# Reading a minibinder's interface with NusB

The starting design is a 76-residue minibinder that rests its second and third helices against NusB, a bacterial transcription antitermination protein.

Target: MPSKADPKTEAQAKTKAKPKAEASSSAPAKKRPRAKSKLPLAQRRKARTLIMQALYQWHISESDPLVIEAQFHEQNGGKIDWEYFAEVFLEIPKQQEILDHHISPLLDRELKSLDPVERALLYLGTFELANRIDVPYRVVINECVELAKTFGATESHKYINGVLDKLAVTLRPVEQASK

Starting design: MDLREIVRGMSADEARRFLFRLQRSFFQERRAEVKARRRGSRGSRRSRRRFRREELEQAFNQFMQLIAEVLRERRR

Modelled complex:
């Protein structure tokens, strides 16, 4: 079985090197802000890729999200923000009705008829817009669009961009006003 | 004999692991293809690979739904 994604003790040092118990041992936290911001973003981007794939599997197989999460953790190595993966992926199925409420009115077709990659990305993007105010809405949209370019059908990225732009008006009104 | 019988011959864990491996391989191939296109030509070769990906994705989707049906039947 693959490791729990982690020799990234170094990379998680960027996110977790400063447990409060070890605050003095990581006293020069300011010395590494640039390196940390770059590495944590890459690890979170990788986590989003895996979240999209896990949502795809959840939609298709209807397997228990905890089983899916465990499989992804066992089968993927490298520098991955697993905390973000688990927080987002395990929560999305619990909020399915709420997310459907936001997404369905904006679609020109039924949510169930969407390509599974598009559906996964709409769930991911909508969840982040609604629940992760620490992530700027432009980042949410751009990351989902890039995943649609990589894994979706030819026009998927345009569709994802259009729907998430509309959702941002509703879900991020303060951030939208300060554009 | 057929795909449905093959899947029913697997345990639930075997079926889920098989599904995971197929999906991972598909997405890994798709990412590699897109990466190669960004460095290489975008000619007719890309068009053929795009059509094959869509066909494989549809077949993969149907196979995944078959496995999901078998797994649901086993849970009652």
């Amino acid at each position: 079985m693959p490791s729990k994604a982690d020799p990234k003790t170094e990379a998680q040092a960027k996110t977790k090197a400063k447990p409060k118990a070890e605050a003095s041992s990581s006293a020069p936290a300011k010395k590494r802000p640039r390196a940390k911001s770059k590495l944590p973003l890459a690890q979170r981007r990788k986590a989003r890729t895996l979240i999209m794939q896990a949502l795809y599997q959840w939609h298709i197989s209807e397997s228990d999200p905890l089983v899916i999460e465990a499989q992804f953790h066992e089968q993927n190595g490298g520098k991955i923000d697993w905390e973000y993966f688990a927080e987002v992926f395990l929560e999305i199925p619990k909020q399915q009705e709420i997310l459907d409420h936001h997404i369905s009115p904006l679609l020109d077709r039924e949510l169930k008829s969407l390509d599974p990659v598009e559906r996964a990305l709409l769930y991911l993007g909508t969840f982040e817009l609604a629940n992760r105010i620490d992530v700027p809405y432009r980042v949410v949209i751009n990351e989902c669009v890039e995943l649609a370019k990589t894994f979706g059908a030819t026009e998927s990225h345009k569709y994802i961009n259009g729907v998430l732009d509309k959702l941002a008006v509703t879900l991020r009104p303060v951030e939208q006003a300060s554009k | 004999m057929d795909l449905r019988e093959i899947v029913r011959g697997m345990s639930a864990d075997e079926a889920r692991r098989f599904l995971f491996r197929l999906q991972r391989s598909f997405f890994q191939e798709r990412r590699a293809e897109v990466k190669a296109r960004r460095r290489g030509s975008r000619g007719s070769r890309r068009s053929r690979r795009r059509f094959r990906r869509e066909e494989l994705e549809q077949a993969f989707n149907q196979f995944m739904q078959l496995i999901a049906e078998v797994l649901r039947e086993r849970r009652r």

On helix 2, the binder's Phe27 sits among the target's Met52, Gln53, Tyr56, Val117 and Phe151, while its Phe20 lies against the target's Gln71, Phe72 and Gln75. Helix 3 reaches the target's Tyr56, Ile60 and Glu62.

All structures and outcomes here come from computation, not from experiment. Each trial mutates the running best, initially the starting design, and is compared with it. Residues are the binder's unless assigned to the target.

## Trial 1: Arg24Met

Arg24, on helix 2, hydrogen-bonds to the target's Gln75, including its backbone. What happens with methionine there?

Prediction: The variant is a poorer predicted binder, with no reliable placement on the target. Methionine cannot donate side-chain hydrogen bonds, so a polar anchor is probably lost.

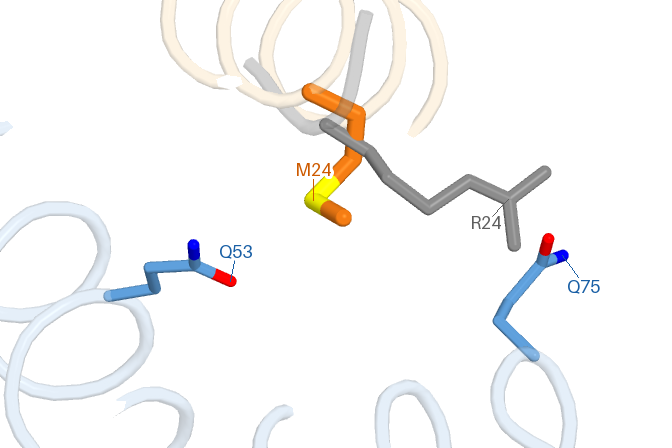
Arg24Met near the target's Gln53 and Gln75, with the old side chain gray, the new one orange and target residues blue. Here and below, any dashes link polar atoms that lie close in one sampled model; some don't hold up in repeat predictions, and the text doesn't count them.

## Trial 2: Glu54Asp

Glu54, on helix 3, only grazes the target's Thr154. Does shortening it by one carbon matter?

Prediction: The modelled interaction gets stronger, and Asp54 is carried forward. It packs against the target's loop residues Ala153 and Thr154, hydrogen-bonding to the threonine's side chain and backbone. Arg53 also gains hydrogen bonds to the target's backbone at Lys149 and Thr150. The shorter side chain seems to put the carboxylate where the loop can engage it.

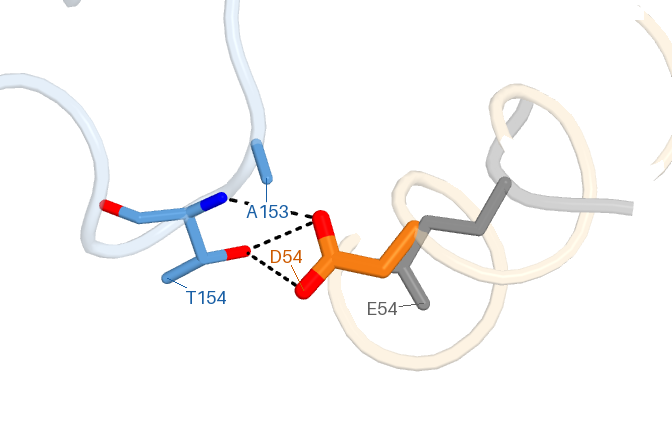
Glu54Asp with the target's Ala153 and Thr154.

## Trial 3: Arg17Gln

Arg17, on helix 2, brushes the target's Gln71. How does uncharged glutamine compare?

Prediction: It scores about level with the running best and is not kept. Glutamine makes the same faint contact, suggesting that the charge contributes little here.

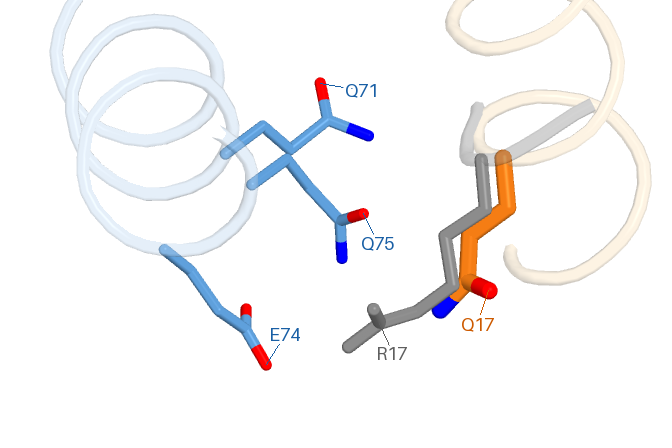
Arg17Gln near the target's Gln71, Glu74 and Gln75.

## Trial 4: Leu19Asn, Phe27Val, Glu57Val, Ala68Val

On helix 2, Leu19 grazes the target's Ser61 and Phe27 fills its largely hydrophobic patch. On helix 3, Glu57 hydrogen-bonds to the target's Ala153 backbone, near its like-charged Asp115, and Ala68 meets its Ile60. What do these mutations do together?

Prediction: The variant scores far below the running best and has no dependable binding pose. Losing the Phe27 ring is a plausible cause, but no mutation is isolated.

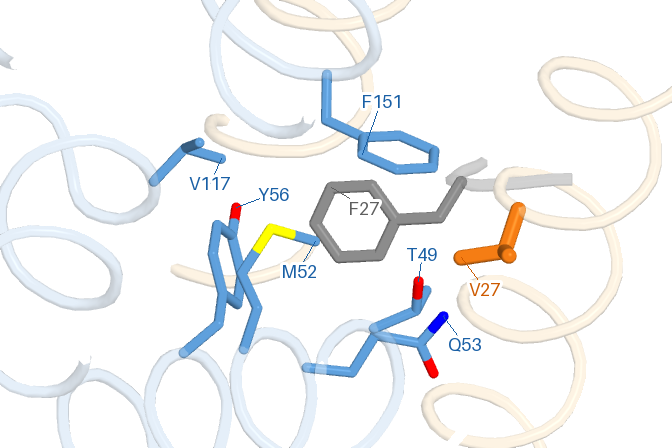
Phe27Val with the target's Met52, Gln53, Tyr56, Val117 and Phe151.

## Trial 5: Gln65Tyr

Gln65, on helix 3, rests against the target's Ile60. What does an aromatic side chain change?

Prediction: This is a better predicted binder and becomes the running best. Tyr65 keeps the packing and hydrogen-bonds to the target's His59, while Met64 also settles against the target's Ile60. A ring with a polar tip probably suits this hydrophobic spot with its polar neighbor.

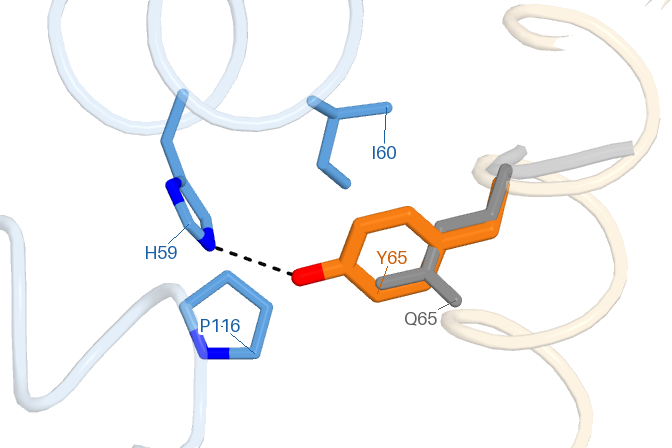
Gln65Tyr with the target's His59, Ile60 and Pro116.

## Trial 6: Ala68Ile

Ala68, on helix 3, also touches the target's Ile60. What follows from a larger hydrophobic residue?

Prediction: The modelled interaction gets much weaker, and the binder's placement becomes uncertain. Branched isoleucine may not fit where a methyl group already reaches the target.

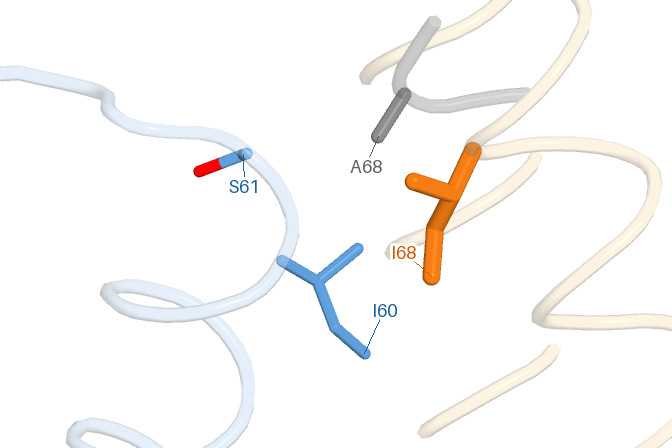
Ala68Ile near the target's Ile60 and Ser61.

## Trial 7: Phe27Val, Met64Val, Tyr65Asn, Arg72Lys

Phe27 occupies its patch. On helix 3, Met64 and Tyr65 pack on the target's Ile60, with Tyr65 also bonding to its His59. Arg72 hydrogen-bonds to the target's Ile60 backbone and touches its Glu62. How do smaller replacements fare?

Prediction: The result is a far poorer predicted binder without a trustworthy pose. Reduced packing on both helices could explain this, though the individual effects cannot be separated.

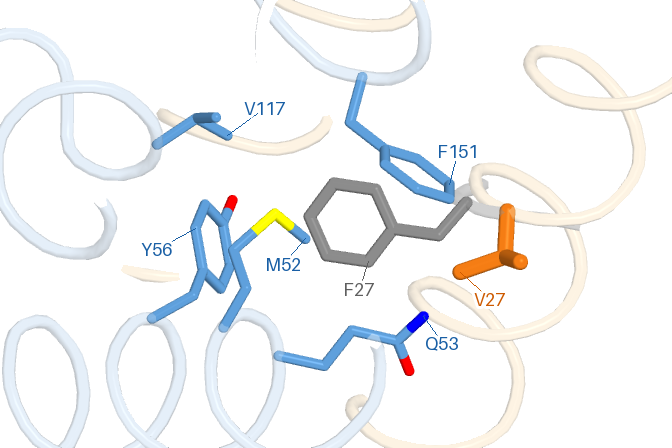
Phe27Val overlaid on the earlier pose, with the target's Met52, Gln53, Tyr56, Val117 and Phe151.

## Trial 8: Gln23Thr, Arg46Lys, Arg53Gly, Glu57Leu

Gln23, on helix 2, hydrogen-bonds to the target's Gln53 backbone and packs on its Tyr56. On helix 3, Arg46 has no lasting contact, Arg53 bonds to the target's backbone at Lys149, Thr150 and Gly152, and Glu57 bonds to its Ala153 near Asp115. What is the net effect?

Prediction: The modelled interaction is essentially unchanged, so the running best stays. Thr23 keeps only the packing, and Lys46 and Gly53 make no steady contact. Leu57 packs on the target's Gly152 and Ala153, and Phe60 on its Tyr56. New packing and relief of charge repulsion may offset the lost hydrogen bonds.

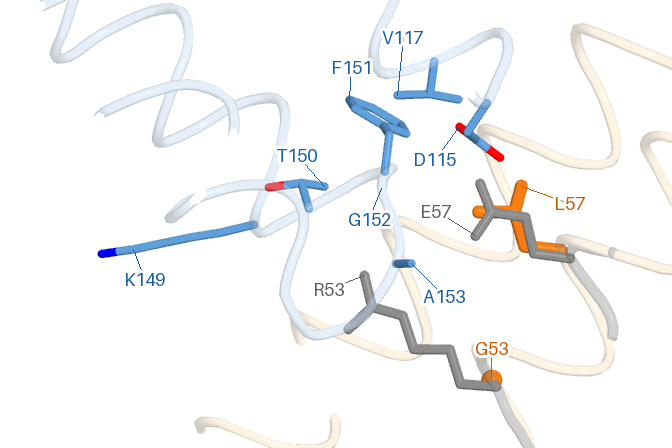
Glu57Leu and Arg53Gly with the target's Asp115, Lys149, Thr150, Gly152 and Ala153.

## Trial 9: Gln23Met, Phe27Ile, Arg38Thr, Met64Phe

Gln23 and Phe27 meet the target around its Gln53 and Tyr56. Arg38, on helix 2, forms a salt bridge with the target's Glu146, and Met64 touches its Ile60. How does this combination compare?

Prediction: It scores far below the running best. The binder docks differently: Phe64 takes over much of Phe27's patch, Ile27 moves to the target's Tyr56, Ile60 and Ser61, Met23 keeps only packing, and the salt bridge disappears. The patch seems to attract an aromatic ring even when the pose must change.

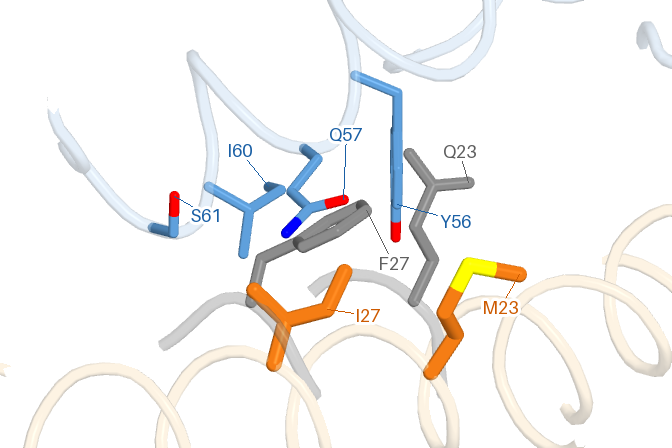
Phe27Ile and Gln23Met with the target's Tyr56, Gln57, Ile60 and Ser61.

## Trial 10: Arg42Ser

Arg42 lies in the loop between helices 2 and 3, without steady target contact. Does serine make a difference?

Prediction: The variant scores about the same and is not retained. Serine also stays clear of the target, which probably explains the indifference.

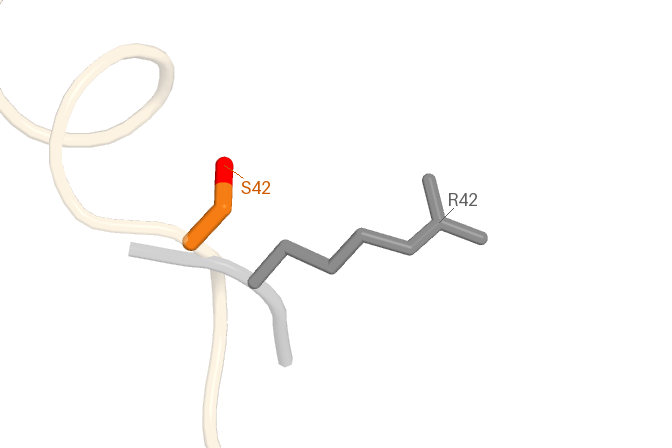
Arg42Ser, with no target residue close enough to be drawn.

## Trial 11: Arg31Phe

Arg31, on helix 2, packs against the target's Thr150 and Phe151. How does a phenyl ring do there?

Prediction: The modelled interaction gets much weaker. Phe31 touches the same residues, but Arg53 loses its hydrogen bonds to the target's Lys149 and Thr150, and Asp54 its packing on the target's Ala153. The cost may lie in this disturbance of helix 3, which the ring's own contacts do not explain.

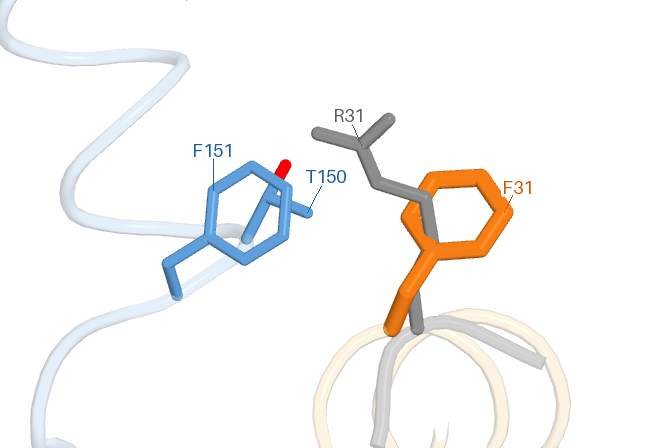
Arg31Phe with the target's Thr150 and Phe151.

## Trial 12: Phe20Trp, Arg30Ile, Phe60Met, Arg75Tyr

On helix 2, Phe20 packs on the target's Gln71, Phe72 and Gln75, and Arg30 hydrogen-bonds to its Gly152 backbone. On helix 3, Phe60 skims the target's Tyr56 and Arg75 bonds to its Ser61 backbone. Where do these replacements lead?

Prediction: They give a much poorer predicted binder. Trp20 misses the target's Gln71, Ile30 packs on its Phe151 without a hydrogen bond, and Met60 and Tyr75 lack steady contact. Arg72 gains a salt bridge with the target's Glu62, apparently too little to compensate.

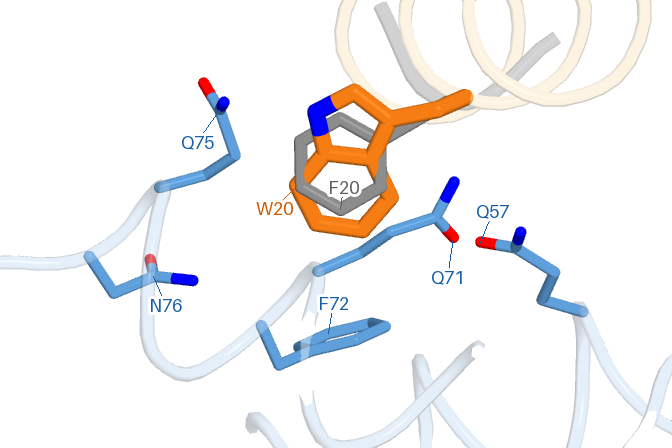
Phe20Trp with the target's Gln71, Phe72 and Gln75.

## Trial 13: Gln23Leu, Arg31Lys, Met64Gln, Arg72Ser

Gln23 and Arg72 hydrogen-bond to the target's backbone at Gln53 and Ile60, respectively. Arg31 packs on its Thr150 and Phe151, and Met64 on its Ile60. What happens when all are exchanged?

Prediction: The design falls far below the running best, with no credible docking. Leucine cannot supply glutamine's hydrogen bond, and Gln64 puts a polar group by a hydrophobic surface, but neither can be singled out.

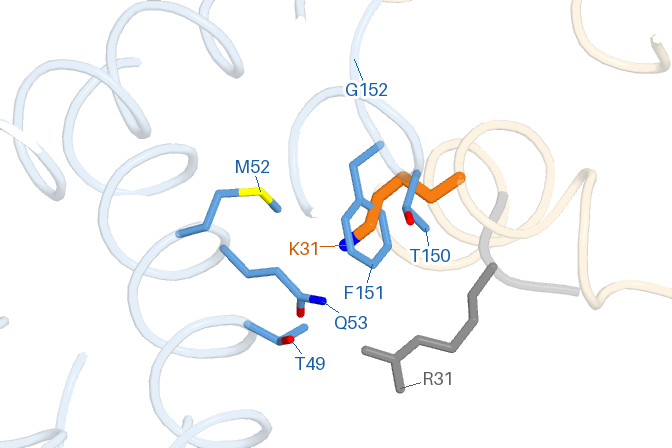
Arg31Lys overlaid on the earlier pose, with the target's Thr150, Phe151 and Gly152.

## Trial 14: Arg30Tyr, Arg50His, Ala68Val, Arg72Phe

Arg30 bonds to the target's Gly152 backbone. On helix 3, Arg50 grazes the target's Thr154, Ala68 touches its Ile60, and Arg72 meets its Ile60 and Glu62. What does this set change?

Prediction: The modelled interaction is far weaker, and the pose shifts. Phe72 occupies Phe27's patch, Val68 moves to the target's Tyr56 and Gln57, and Tyr30 and His50 have no lasting contact. As in trial 9, a new phenylalanine may be drawing the binder into a less favorable arrangement.

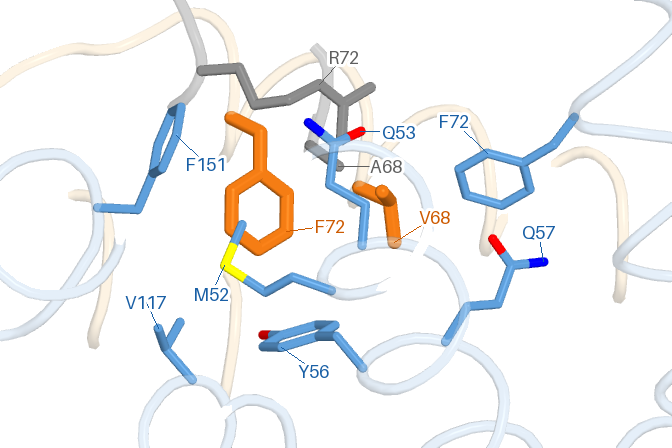
Arg72Phe and Ala68Val with the target's Met52, Tyr56, Gln57, Val117 and Phe151.

## Trial 15: Asp54Phe

Asp54, on helix 3, packs on the target's Ala153 and hydrogen-bonds to its Thr154. How does phenylalanine compare?

Prediction: The variant scores far below the running best. Phe54 makes no steady contact, and Arg53 loses its bonds to the target's Lys149 and Thr150, although Met64 gains packing on its Tyr56. Without the carboxylate, this stretch of helix probably loses its hold on the loop.

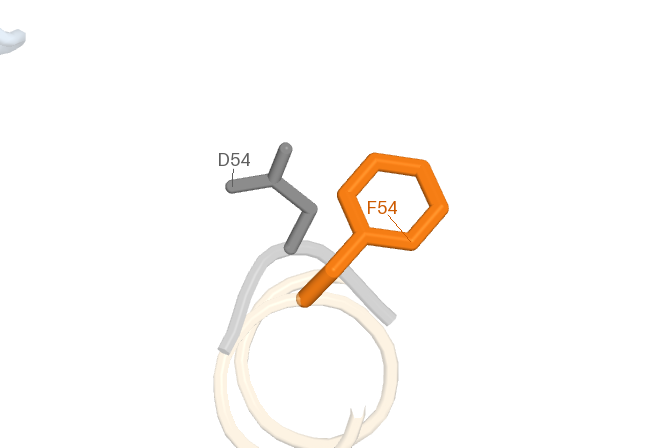
Asp54Phe, with no target residue close enough to be drawn.

## Trial 16: Arg24Gln, Ser47Ala, Glu57Leu, Arg72Lys

Arg24 hydrogen-bonds to the target's Gln75 backbone, and Ser47, on helix 3, has no steady contact. Glu57 meets the target's Ala153 near its Asp115, and Arg72 meets its Ile60 and Glu62. How does this group fare?

Prediction: The modelled interaction gets stronger, and all four mutations are carried forward. Gln24 hydrogen-bonds to the target's Asn76, Leu57 packs on its Gly152 and Ala153, and Lys72 forms a salt bridge with its Glu62. Ala47 stays clear. Met64 gains the target's Tyr56, while Arg53 loses its bond to the target's Lys149. Removing a repulsion while keeping polar anchors may explain the gain, but the credit belongs to the group.

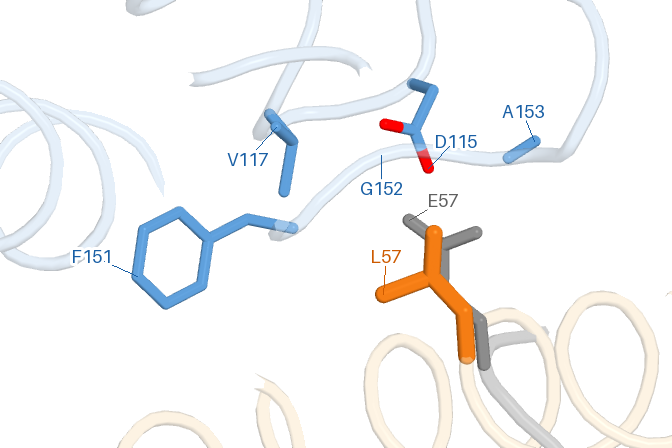
Glu57Leu with the target's Asp115, Gly152 and Ala153.

## Trial 17: Arg31Tyr

Arg31 still lies against the target's Thr150 and Phe151. What does tyrosine do in its place?

Prediction: The variant is an equally good predicted binder, and Arg31 stays. Tyr31 keeps both contacts. Unlike phenylalanine, it shares arginine's polar tip, which may matter, but the running best has also changed since trial 11.

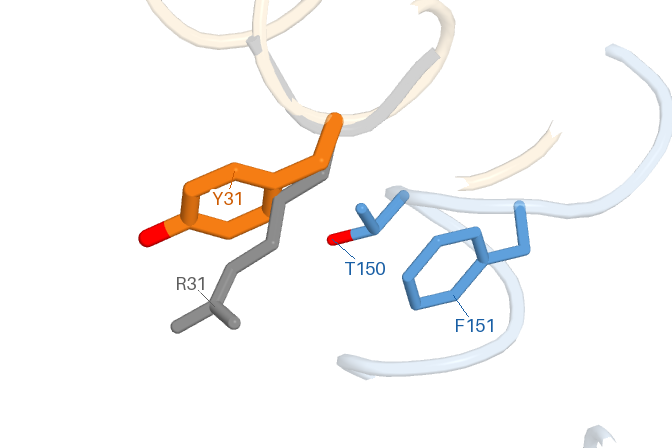
Arg31Tyr with the target's Thr150 and Phe151.

## Trial 18: Asp54Gln

Asp54 holds the target's loop at Ala153 and Thr154. What is the effect of a longer, neutral polar side chain?

Prediction: This is a far poorer predicted binder. Gln54 has no steady contact, and Arg30, Arg31 and Val34 lose contacts with the target's Gly152, Phe151 and Thr150, respectively. Arg75 gains a hydrogen bond to the target's Glu62 backbone. Taken with glutamate and phenylalanine, this suggests that aspartate's short reach matters, probably along with its charge.

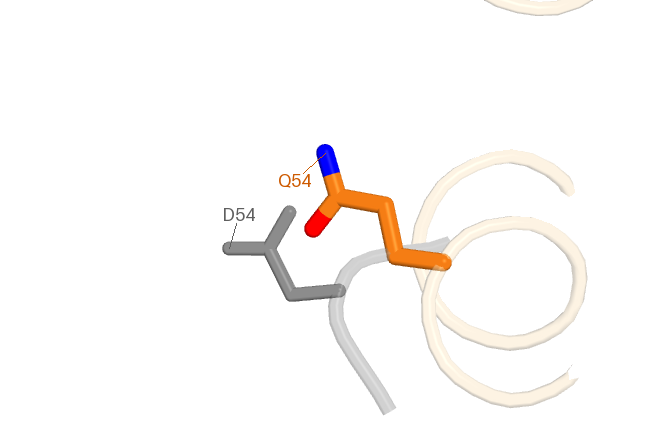
Asp54Gln, with no target residue close enough to be drawn.

## What NusB wants from a binder

The best design comes from trial 16 and carries Arg24Gln, Ser47Ala, Glu54Asp, Glu57Leu, Gln65Tyr and Arg72Lys. It is a far better predicted binder than the start, with a confidently modelled interface.

Final design: MDLREIVRGMSADEARRFLFRLQQSFFQERRAEVKARRRGSRGSRRARRRFRRDELLQAFNQFMYLIAEVLKERRR

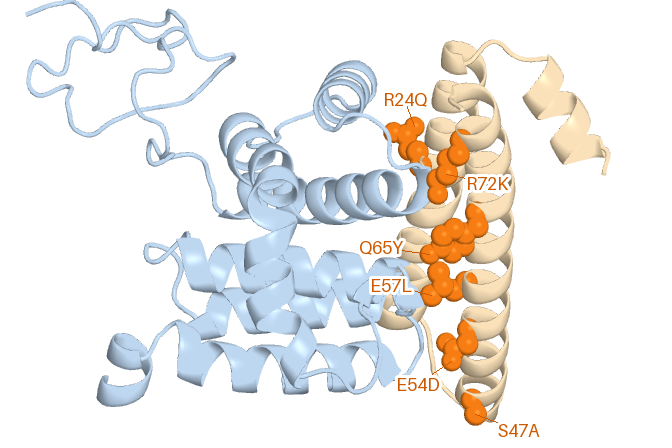
The final complex, with the target pale blue, the binder pale orange and the side chains that differ from the start as orange spheres.

The predictions favor an aromatic center, with Phe27 in the patch around the target's Tyr56 and Phe151, and Phe20 against its Phe72, although neither is mutated alone. Around the target's Ile60, they favor Met64, Tyr65 and a small residue at 68. The target's Thr154 loop prefers a short acidic side chain at 54.

With less certainty, the predictions favor a hydrogen-bond donor at 24, arginine or tyrosine at 31, leucine at 57 near the target's Asp115, and lysine at 72 facing its Glu62. Positions 17 and 42 tolerate the small polar replacements tried.

The mutations to avoid, by these predictions, are methionine at 24, phenylalanine at 31, longer side chains at 54 and isoleucine at 68. Combinations that remove the ring at 27, or add a competing phenylalanine at 64 or 72, also score far lower.